# Side-chain swaps in a nanobody directed at an antibiotic biosynthesis monooxygenase

The binder covered a mostly helical surface on an antibiotic biosynthesis monooxygenase from Leptolyngbyaceae. All structures and binding outcomes here were estimated by computation, and none was measured.

Target sequence: MSDFHDCLTRKVAQVTIGEFKPGCFEQAQQLYHEAVSTYADGFDGAYLLRDGNSDRGMSIILWQSEAAKQANQNELHDTILQKMAPLFIERPQNHHYDVVSEIPGNPAKVKKKELAIA

Starting nanobody sequence: QVQLQESGGGLVQAGGSLRLSCTYSGQTFRVGRVGWFRQAPGKERETVATIFVHAGVTQYADAVKGRFTISRDNAKDTVYLEMNSLKPEDTAVYYCASGRIGRSLDEFDNWGQGTQVTVSS

Modelled complex:
């Protein structure tokens, strides 16, 4: 009989939901790209979503584990994100999720873009 | 493609100042990060300073902190390196390089030709 603490390592997602001031989405997108560029090992990808042509958006950042997310916390990233703060109409909502199911796509047949399921 | 052109190098006495310019052209919307690098004879190329062109956030090598300033003018697609209190050990070929927006921090994929900076004692 063994204790399986190792089975508790899961991918995680950080989800941020917010709305930008009119005309600011494109600037926020550029700052988002620069902030995400600071990530290294254990970063599993990111999606920045926009609700049509509105100013509402959602960020999904995927990590191989909670440890990977914590290892990628850094002052440079935070400094870049601080430039984004005044572009929001109000404080965005941040949520942390464990990835409890992951189902791969079928990219070889796709002629249009499809996003991974949240 | 993004092309980079350095200017402003030359000979200067120790304690002096120089301002380097790096103008990028072509598909400039792809530029997310610009850096200045230097290589002295017999030494490996090293990072001097970097700037995120949209955020304006900078990083400096320890050897140049307080003496060098990187800045940008996005209206001119130009990044500057103001070098003050120059020392003979700052003598090197200085290169600018750009990284694409959305790419890893260490991926600089477009390079200028370099400009010589010589600091005499």
């Amino acid at each position: 009989m063994s204790d399986f603490h190792d089975c508790l390592t899961r991918k995680v997602a950080q989800v941020t939901i917010g709305e930008f001031k009119p005309g600011c989405f494109e600037q926020a997108q550029q700052l988002y790209h620069e902030a995400v560029s600071t990530y290294a090992d254990g970063f599993d990808g990111a999606y920045l979503l926009r609700d049509g042509n509105s100013d509402r958006g959602m960020s999904i950042i995927l990590w191989q584990s909670e440890a990977a997310k914590q290892a990628n916390q850094n002052e440079l990233h935070d400094t870049i994100l601080q430039k984004m703060a005044p572009l929001f109409i109000e404080r965005p909502q941040n949520h942390h999720y464990d990835v409890v199911s992951e189902i791969p796509g079928n990219p070889a047949k796709v002629k249009k873009k499809e996003l991974a399921i949240a | 493609q993004v092309q980079l052109q350095e200017s402003g190098g030359g000979l200067v006495q120790a304690g002096g100042s120089l301002r380097l310019s790096c103008t990028y052209s072509g598909q400039t919307f792809r530029v997310g990060r610009v850096g200045w690098f230097r290589q002295a004879p017999g030494k490996e190329r090293e990072t001097v300073a970097t700037i995120f062109v949209h955020a304006g956030v900078t990083q400096y090598a320890d050897a140049v902190k307080g003496r060098f300033t990187i800045s940008r003018d996005n209206a001119k697609d130009t990044v500057y390196l103001e070098m003050n209190s120059l020392k003979p050990e700052d003598t090197a070929v200085y290169y600018c390089a750009s990284g694409r927006i959305g790419r890893s921090l260490d991926e600089f994929d477009n390079w200028g030709q370099g400009t010589q900076v010589t600091v005499s004692s």

On the target, one helical stretch ran from Gln30 to Thr38 and led into a loop, while another presented Leu76, Thr79 and Ile80. The nanobody met this mix of polar and hydrophobic side chains chiefly through its CDR2 and CDR3 loops. Residues are numbered sequentially along each chain, with no antibody numbering scheme. Each mutant was built from the best design so far, called the parent, and compared with it.

## 1. Asparagine in place of Phe52

The binder's Phe52, in CDR2, lay against the target's Glu34, Leu76 and Ile80, spanning both helices. With asparagine there, the binder was predicted to bind far more loosely, and the parent was kept. The mutant had no reliable docked position. A short, polar amide probably could not replace a ring that covered two hydrophobic side chains.

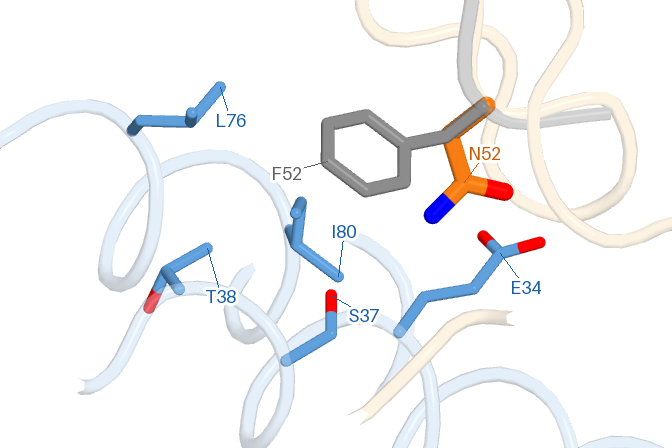
Asparagine in place of Phe52, overlaid on the parent's pose near target Glu34, Leu76 and Ile80, with the old side chain gray, the new one orange and target residues blue. Each close-up shows one of several predicted models, with close polar atoms joined by dashes; only those that persist from model to model count as bonds in the text.

## 2. Arginine in place of Phe52

This swap exchanged the same ring, lying across target Glu34, Leu76 and Ile80, for a long, positive side chain. It was expected to impair binding severely and was dropped. No trustworthy pose emerged. Arginine could in principle pair with Glu34, but its charge was likely a poor match for Leu76 and Ile80.

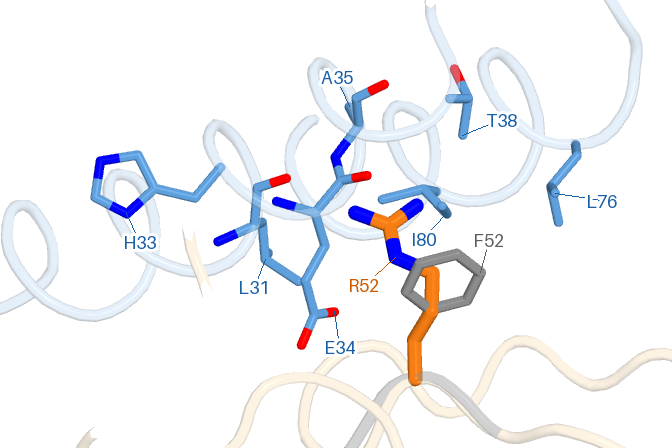
Arginine in place of Phe52, overlaid on the parent's pose among target residues including Glu34, Leu76 and Ile80.

## 3. Histidine in place of Phe52

Histidine offered a smaller, more polar ring where Phe52 met target Glu34, Leu76 and Ile80. In predicted binding, the mutant was badly impaired, so phenylalanine stayed. Again the binder could not be placed with confidence, which suggested that the site needed a nonpolar surface as well as a flat shape.

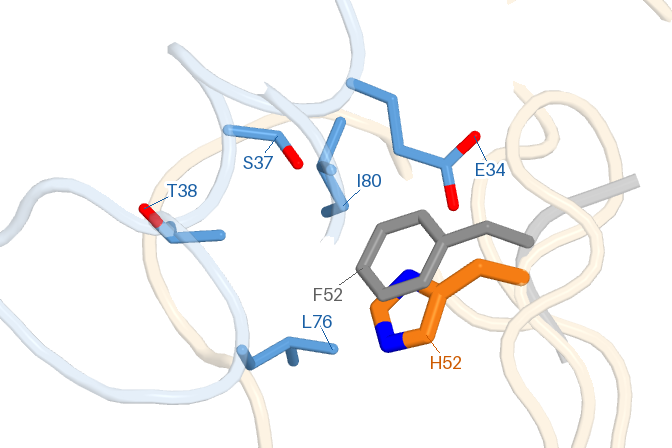
Histidine in place of Phe52, with target Glu34, Ser37, Thr38, Leu76 and Ile80.

## 4. Valine in place of Ile101

The binder's Ile101, in CDR3, rested on target Gln30 and His33. Introduced into the parent, valine did not appreciably alter modelled binding and was not adopted. The shorter side chain still touched His33 but no longer reached Gln30, so that contact seemed to contribute little.

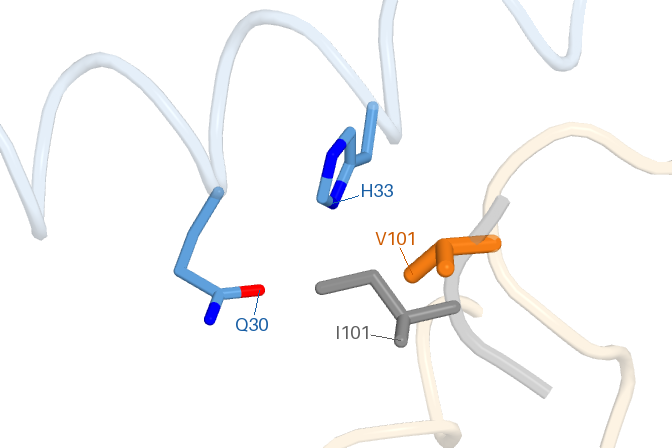
Valine in place of Ile101, beside target Gln30 and His33.

## 5. Asparagine in place of Gly32

The binder's Gly32, in CDR1, only grazed target Glu34. With asparagine in its place, binding was expected to strengthen, and this mutant became the parent. Asn32 settled against Glu34, and the binder's Leu105 picked up a contact with target Thr38. A modest polar side chain plausibly filled space that glycine had left empty.

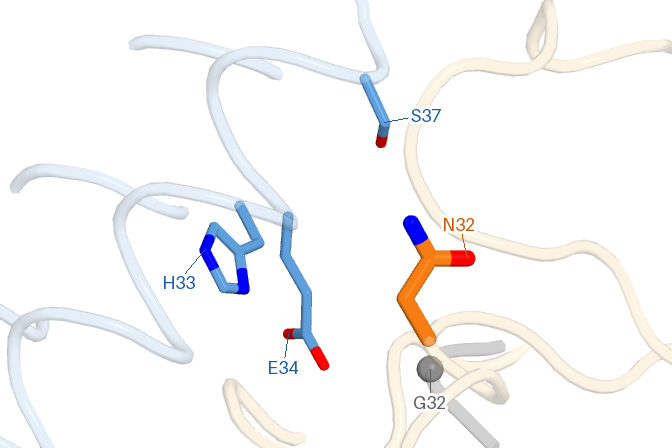
Asparagine in place of Gly32, near target His33, Glu34 and Ser37.

## 6. Arginine in place of Ser104

The binder's Ser104, in CDR3, made only glancing contact with target Ser37. The arginine mutant showed a predicted affinity gain and was carried forward. Arg104 formed a salt bridge with Asp41 in the target's loop, while the binder's Leu105 lost its contact with Thr38. Reaching an acidic neighbor may have helped in this parent, although that did not establish a general need for the charge.

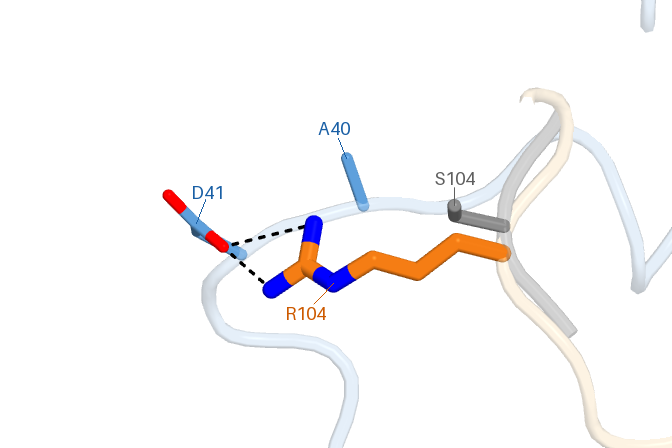
Arginine in place of Ser104, with target Ala40 and Asp41.

## 7. Leucine in place of Ala55

The binder's Ala55, in CDR2, hydrogen-bonded through its backbone to target Glu34 and touched Ile80. After the swap to leucine, the binder was predicted to bind much more loosely, and alanine was retained. No dependable pose was found. The larger side chain may have crowded the target and forced the backbone away from Glu34.

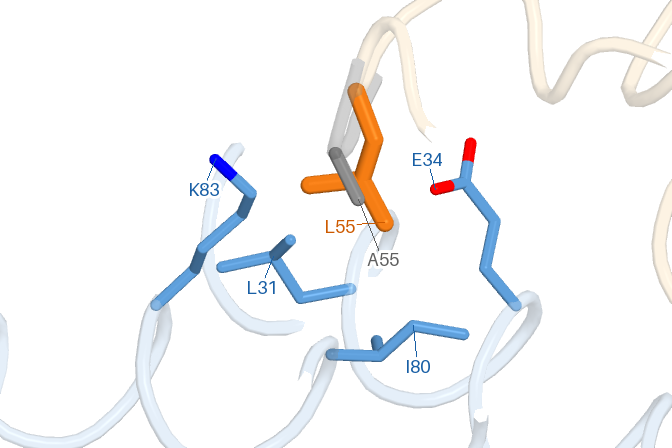
Leucine in place of Ala55, with target Leu31, Glu34, Ile80 and Lys83.

## 8. Leucine in place of Phe29

The binder's Phe29, in CDR1, had no persistent contact with the target. Leucine made no real difference to computed binding, and the parent stood. Leu29 also stayed clear of the target, consistent with a position outside the interface.

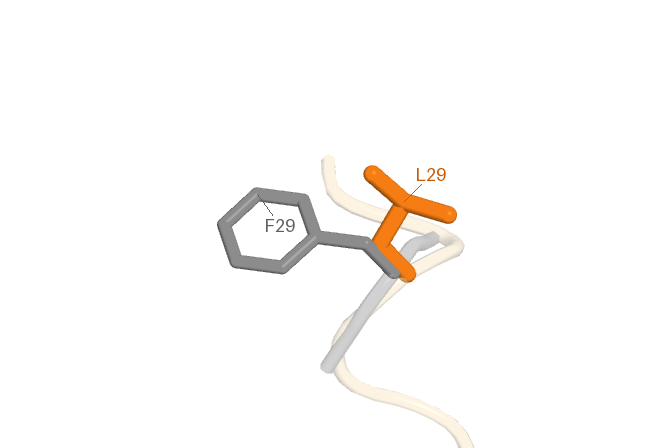
Leucine in place of Phe29, with no target residue near enough to be drawn.

## 9. Tyrosine in place of Arg104 and phenylalanine in place of Leu105

In the parent's CDR3, Arg104 paired with target Asp41, and Leu105 brushed Ser37 and Leu76. The double mutant was impaired in predicted binding and was set aside. Tyr104 lay on Ala40 with no salt bridge, while Phe105 met Thr38 and Leu76. Lost charge pairing or awkward bulk could have been responsible, but this mutant could not separate the two swaps.

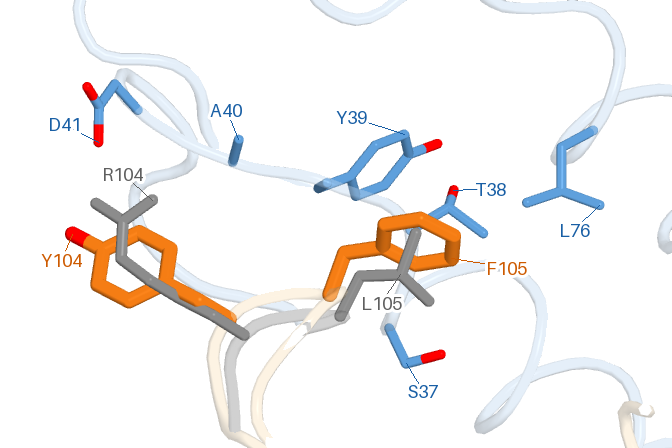
Tyrosine in place of Arg104 and phenylalanine in place of Leu105, with target Ser37 through Asp41 and Leu76.

## 10. Methionine in place of Ala55

Methionine put a long, flexible side chain where the binder's Ala55 touched target Ile80 and bonded through its backbone to Glu34. The swap sharply reduced modelled binding and was not kept. As with leucine, the pose was uncertain. Flexibility apparently could not make up for excess size here.

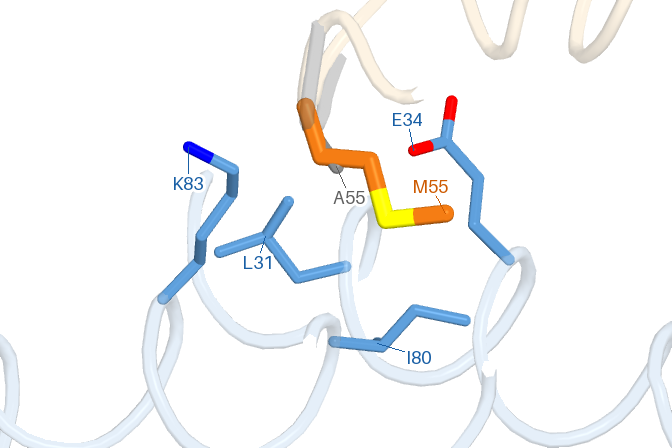
Methionine in place of Ala55, with target Leu31, Glu34, Ile80 and Lys83.

## 11. Serine in place of Leu105

The binder's Leu105 only skimmed target Ser37 and Leu76. With serine there, binding was expected to persist about unchanged, and the parent remained. Ser105 nestled against Ser37 and hydrogen-bonded to its backbone through both main chain and side chain, and the binder's Arg104 gained contact with Ala40. These additions may simply have offset the loss of leucine's hydrophobic surface.

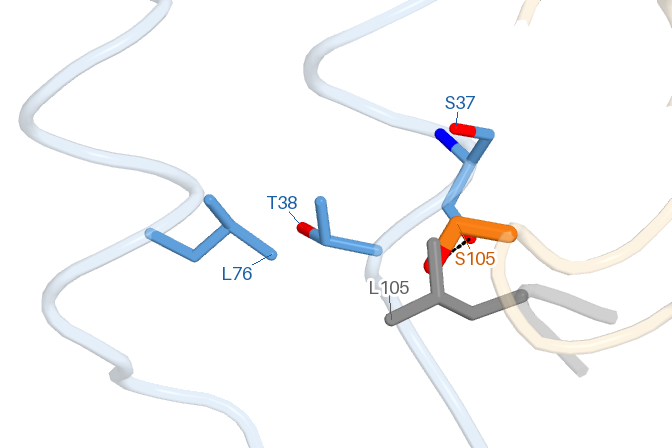
Serine in place of Leu105, near target Ser37, Thr38 and Leu76.

## 12. Aspartate in place of Leu105

This swap placed a negative charge where Leu105 lightly touched target Ser37 and Leu76. The result was a predicted affinity loss, and leucine stayed. Asp105 made only faint contact with Ser37 and Thr38, though the binder's Phe52 now reached Thr38. Since neutral serine had been tolerated, the likely cost was a partly buried charge on a surface already bearing Glu34 and Asp41.

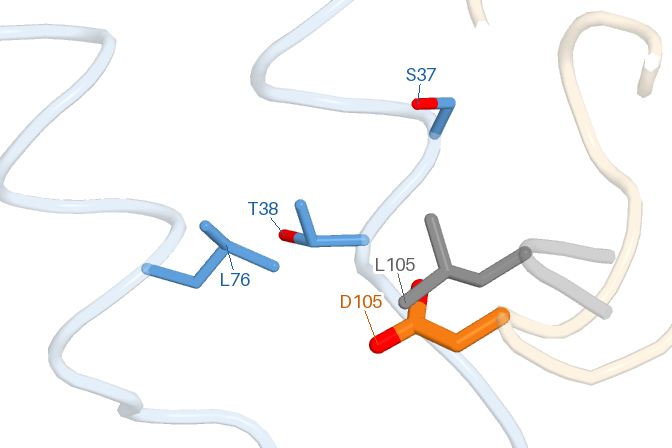
Aspartate in place of Leu105, near target Ser37, Thr38 and Leu76.

## 13. Isoleucine in place of Val57

The binder's Val57, in CDR2, sat against target Thr79 and Ile80. After the swap to isoleucine, the binder was expected to bind much as before, so valine was kept. Ile57 touched Thr79 but not Ile80, and the binder's Gln59 lost its contact with Leu76. The site seemed to accommodate a slightly larger branched side chain without benefiting from it.

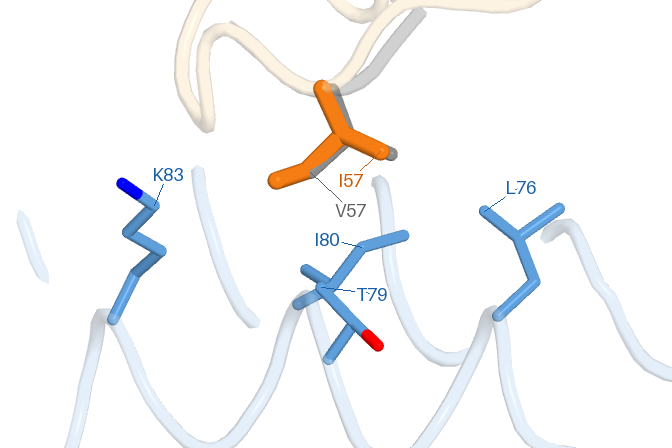
Isoleucine in place of Val57, with target Leu76, Thr79, Ile80 and Lys83.

## 14. Serine in place of Phe29 and methionine in place of Leu105

The binder's Phe29 had no lasting target contact, and Leu105 just reached Ser37 and Leu76. Together the swaps were predicted to improve binding, and the double mutant became the parent. Ser29 remained off the interface. Met105 lay along Ser37, Thr38 and Leu76 and formed a main-chain hydrogen bond with the Ser37 backbone, while the binder's Arg104 added contact with Ala40. A flexible, unbranched side chain may have fitted well between the helices, but neither swap was tested alone, so the credit belonged to the pair.

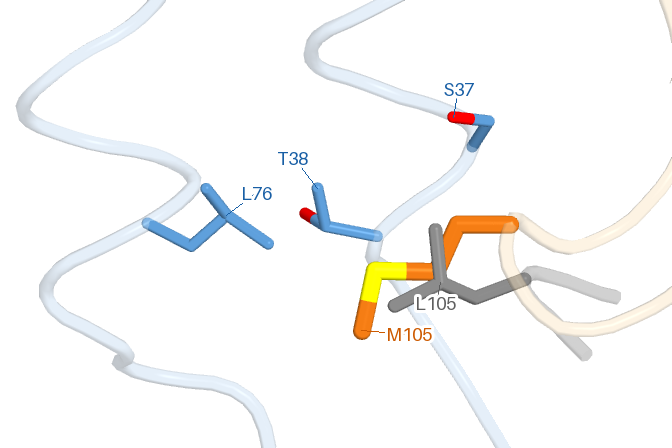
Methionine in place of Leu105, with target Ser37, Thr38 and Leu76.

## 15. Lysine in place of Asn32 and tyrosine in place of Phe52

The binder's Asn32 leaned on target Glu34, and Phe52 covered Glu34, Leu76 and Ile80. In computed binding this mutant was heavily impaired, and both swaps were discarded. Lys32 hydrogen-bonded to Gln30 instead of resting on Glu34, Tyr52 kept the same partners as phenylalanine, and the binder's Arg104 lost Ala40. These contacts did not explain so large a drop. A poorly accommodated tyrosine hydroxyl would fit the other polar swaps at position 52, but lysine could also have been responsible.

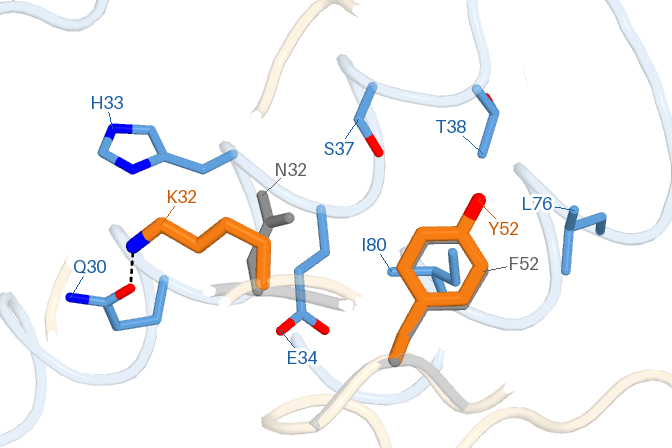
Lysine in place of Asn32 and tyrosine in place of Phe52, with target residues including Gln30, Glu34, Leu76 and Ile80.

## 16. Serine in place of Ala55

Serine added a hydroxyl to the binder's Ala55, which touched target Ile80 and made a backbone hydrogen bond to Glu34. The swap left modelled binding essentially unaltered and was not taken up. Ser55 kept the backbone bond and added a side-chain bond to Glu34, but gave up Ile80. Set beside leucine and methionine, this suggested that small size mattered more than polarity.

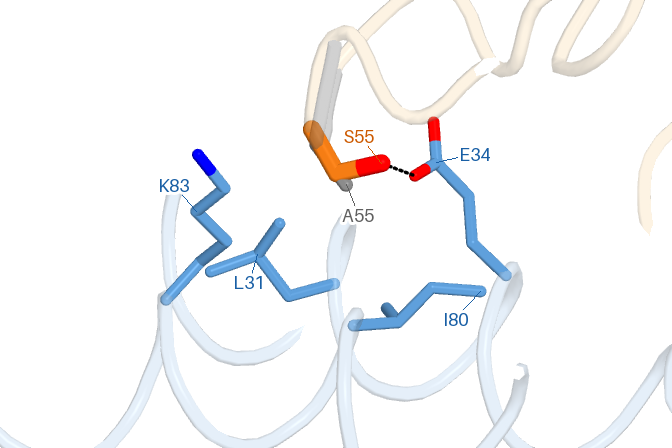
Serine in place of Ala55, with target Leu31, Glu34, Ile80 and Lys83.

## 17. Serine in place of Arg104

The binder's Arg104 touched target Ala40 and formed a salt bridge with Asp41. With the original serine restored, binding was expected to hold roughly steady, and the parent was unchanged. Ser104 merely grazed Ser37. The contacts did not explain why arginine had seemed useful earlier yet dispensable now, though the intervening swaps at positions 29 and 105 may have reduced reliance on it.

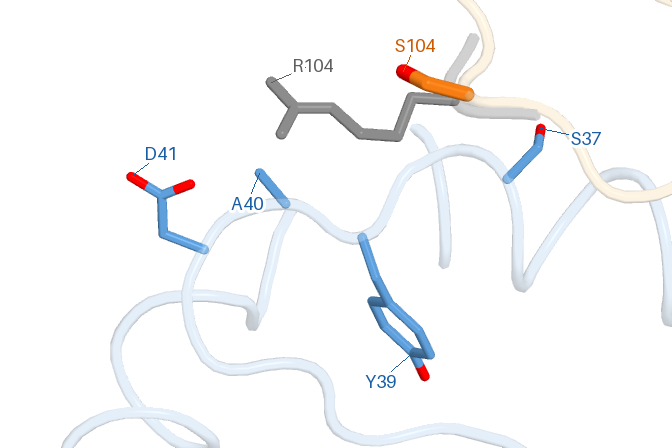
Serine in place of Arg104, with target Ser37, Tyr39, Ala40 and Asp41.

## 18. Tyrosine in place of Arg104

Here tyrosine alone replaced the arginine that met target Ala40 and Asp41. Predicted affinity was on a par with the parent's, and arginine stayed. Tyr104 spread over Thr38, Tyr39 and Ala40, perhaps trading charge pairing for surface contact. This cast suspicion on Phe105 in mutant 9, although the parents differed.

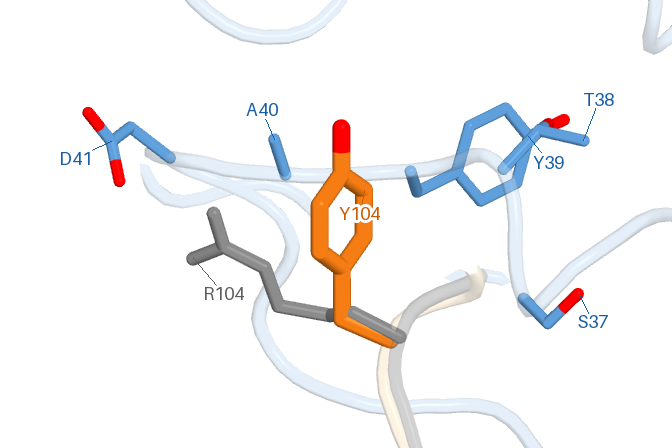
Tyrosine in place of Arg104, alongside target Ser37 through Asp41.

## 19. Tyrosine in place of Val57

The binder's Val57 rested on target Thr79 and Ile80. After the swap to tyrosine, the binder was predicted to bind far more loosely, and the parent was retained. Tyr57 touched Leu76 and Thr79 but not Ile80, and the binder's Gln59 lost Leu76. Isoleucine had shed the same contacts with little predicted effect, so the ring's bulk was the more plausible cause.

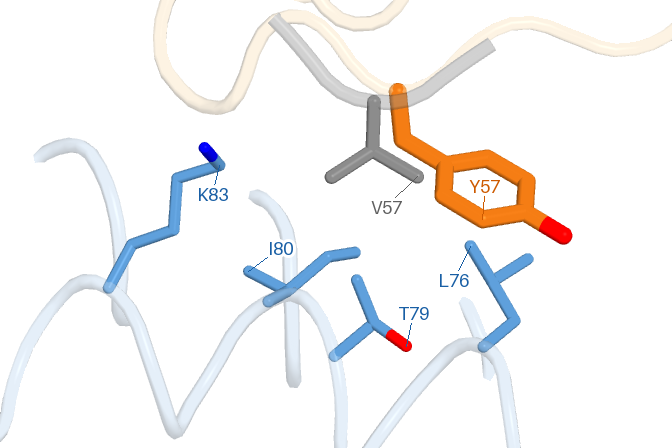
Tyrosine in place of Val57, with target Leu76, Thr79, Ile80 and Lys83.

## The best design and what this target favored

Mutant 14 was the best design, carrying Ser29, Asn32, Arg104 and Met105. It was predicted to bind far better than the starting nanobody, with a confidently modelled interface.

Final sequence: QVQLQESGGGLVQAGGSLRLSCTYSGQTSRVNRVGWFRQAPGKERETVATIFVHAGVTQYADAVKGRFTISRDNAKDTVYLEMNSLKPEDTAVYYCASGRIGRRMDEFDNWGQGTQVTVSS

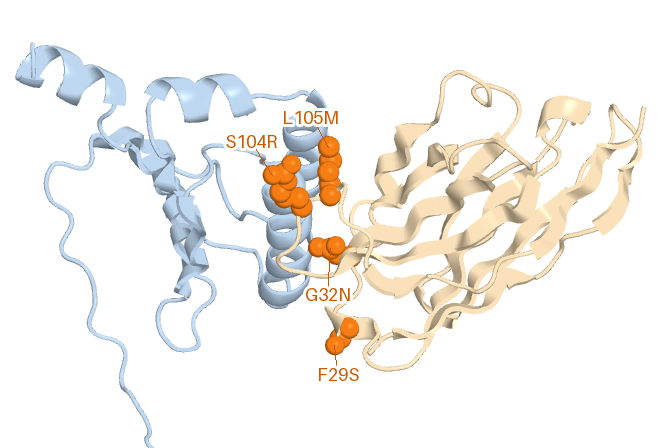
The whole final complex, with the target pale blue, the binder pale orange and the side chains that differ from the start as orange spheres.

The predictions favored an interface centered on the binder's CDR2, with the backbone of Val53, His54 and Ala55 hydrogen-bonded to target Glu34 and Phe52 spanning Glu34, Leu76 and Ile80. They favored phenylalanine at binder position 52, a small residue such as alanine or serine at 55, and a compact branched one such as valine or isoleucine at 57.

Around that core, they preferred asparagine to glycine at binder position 32, against target Glu34. At 105 they favored an uncharged residue near target Ser37, Thr38 and Leu76, with methionine doing best in company with Ser29. Position 104 accepted arginine, serine or tyrosine in the best design, and 101 accepted isoleucine or valine in the starting one.

The predictions argued against polar or charged replacements for Phe52, large side chains at 55, a bulky ring at 57 and a negative charge at 105.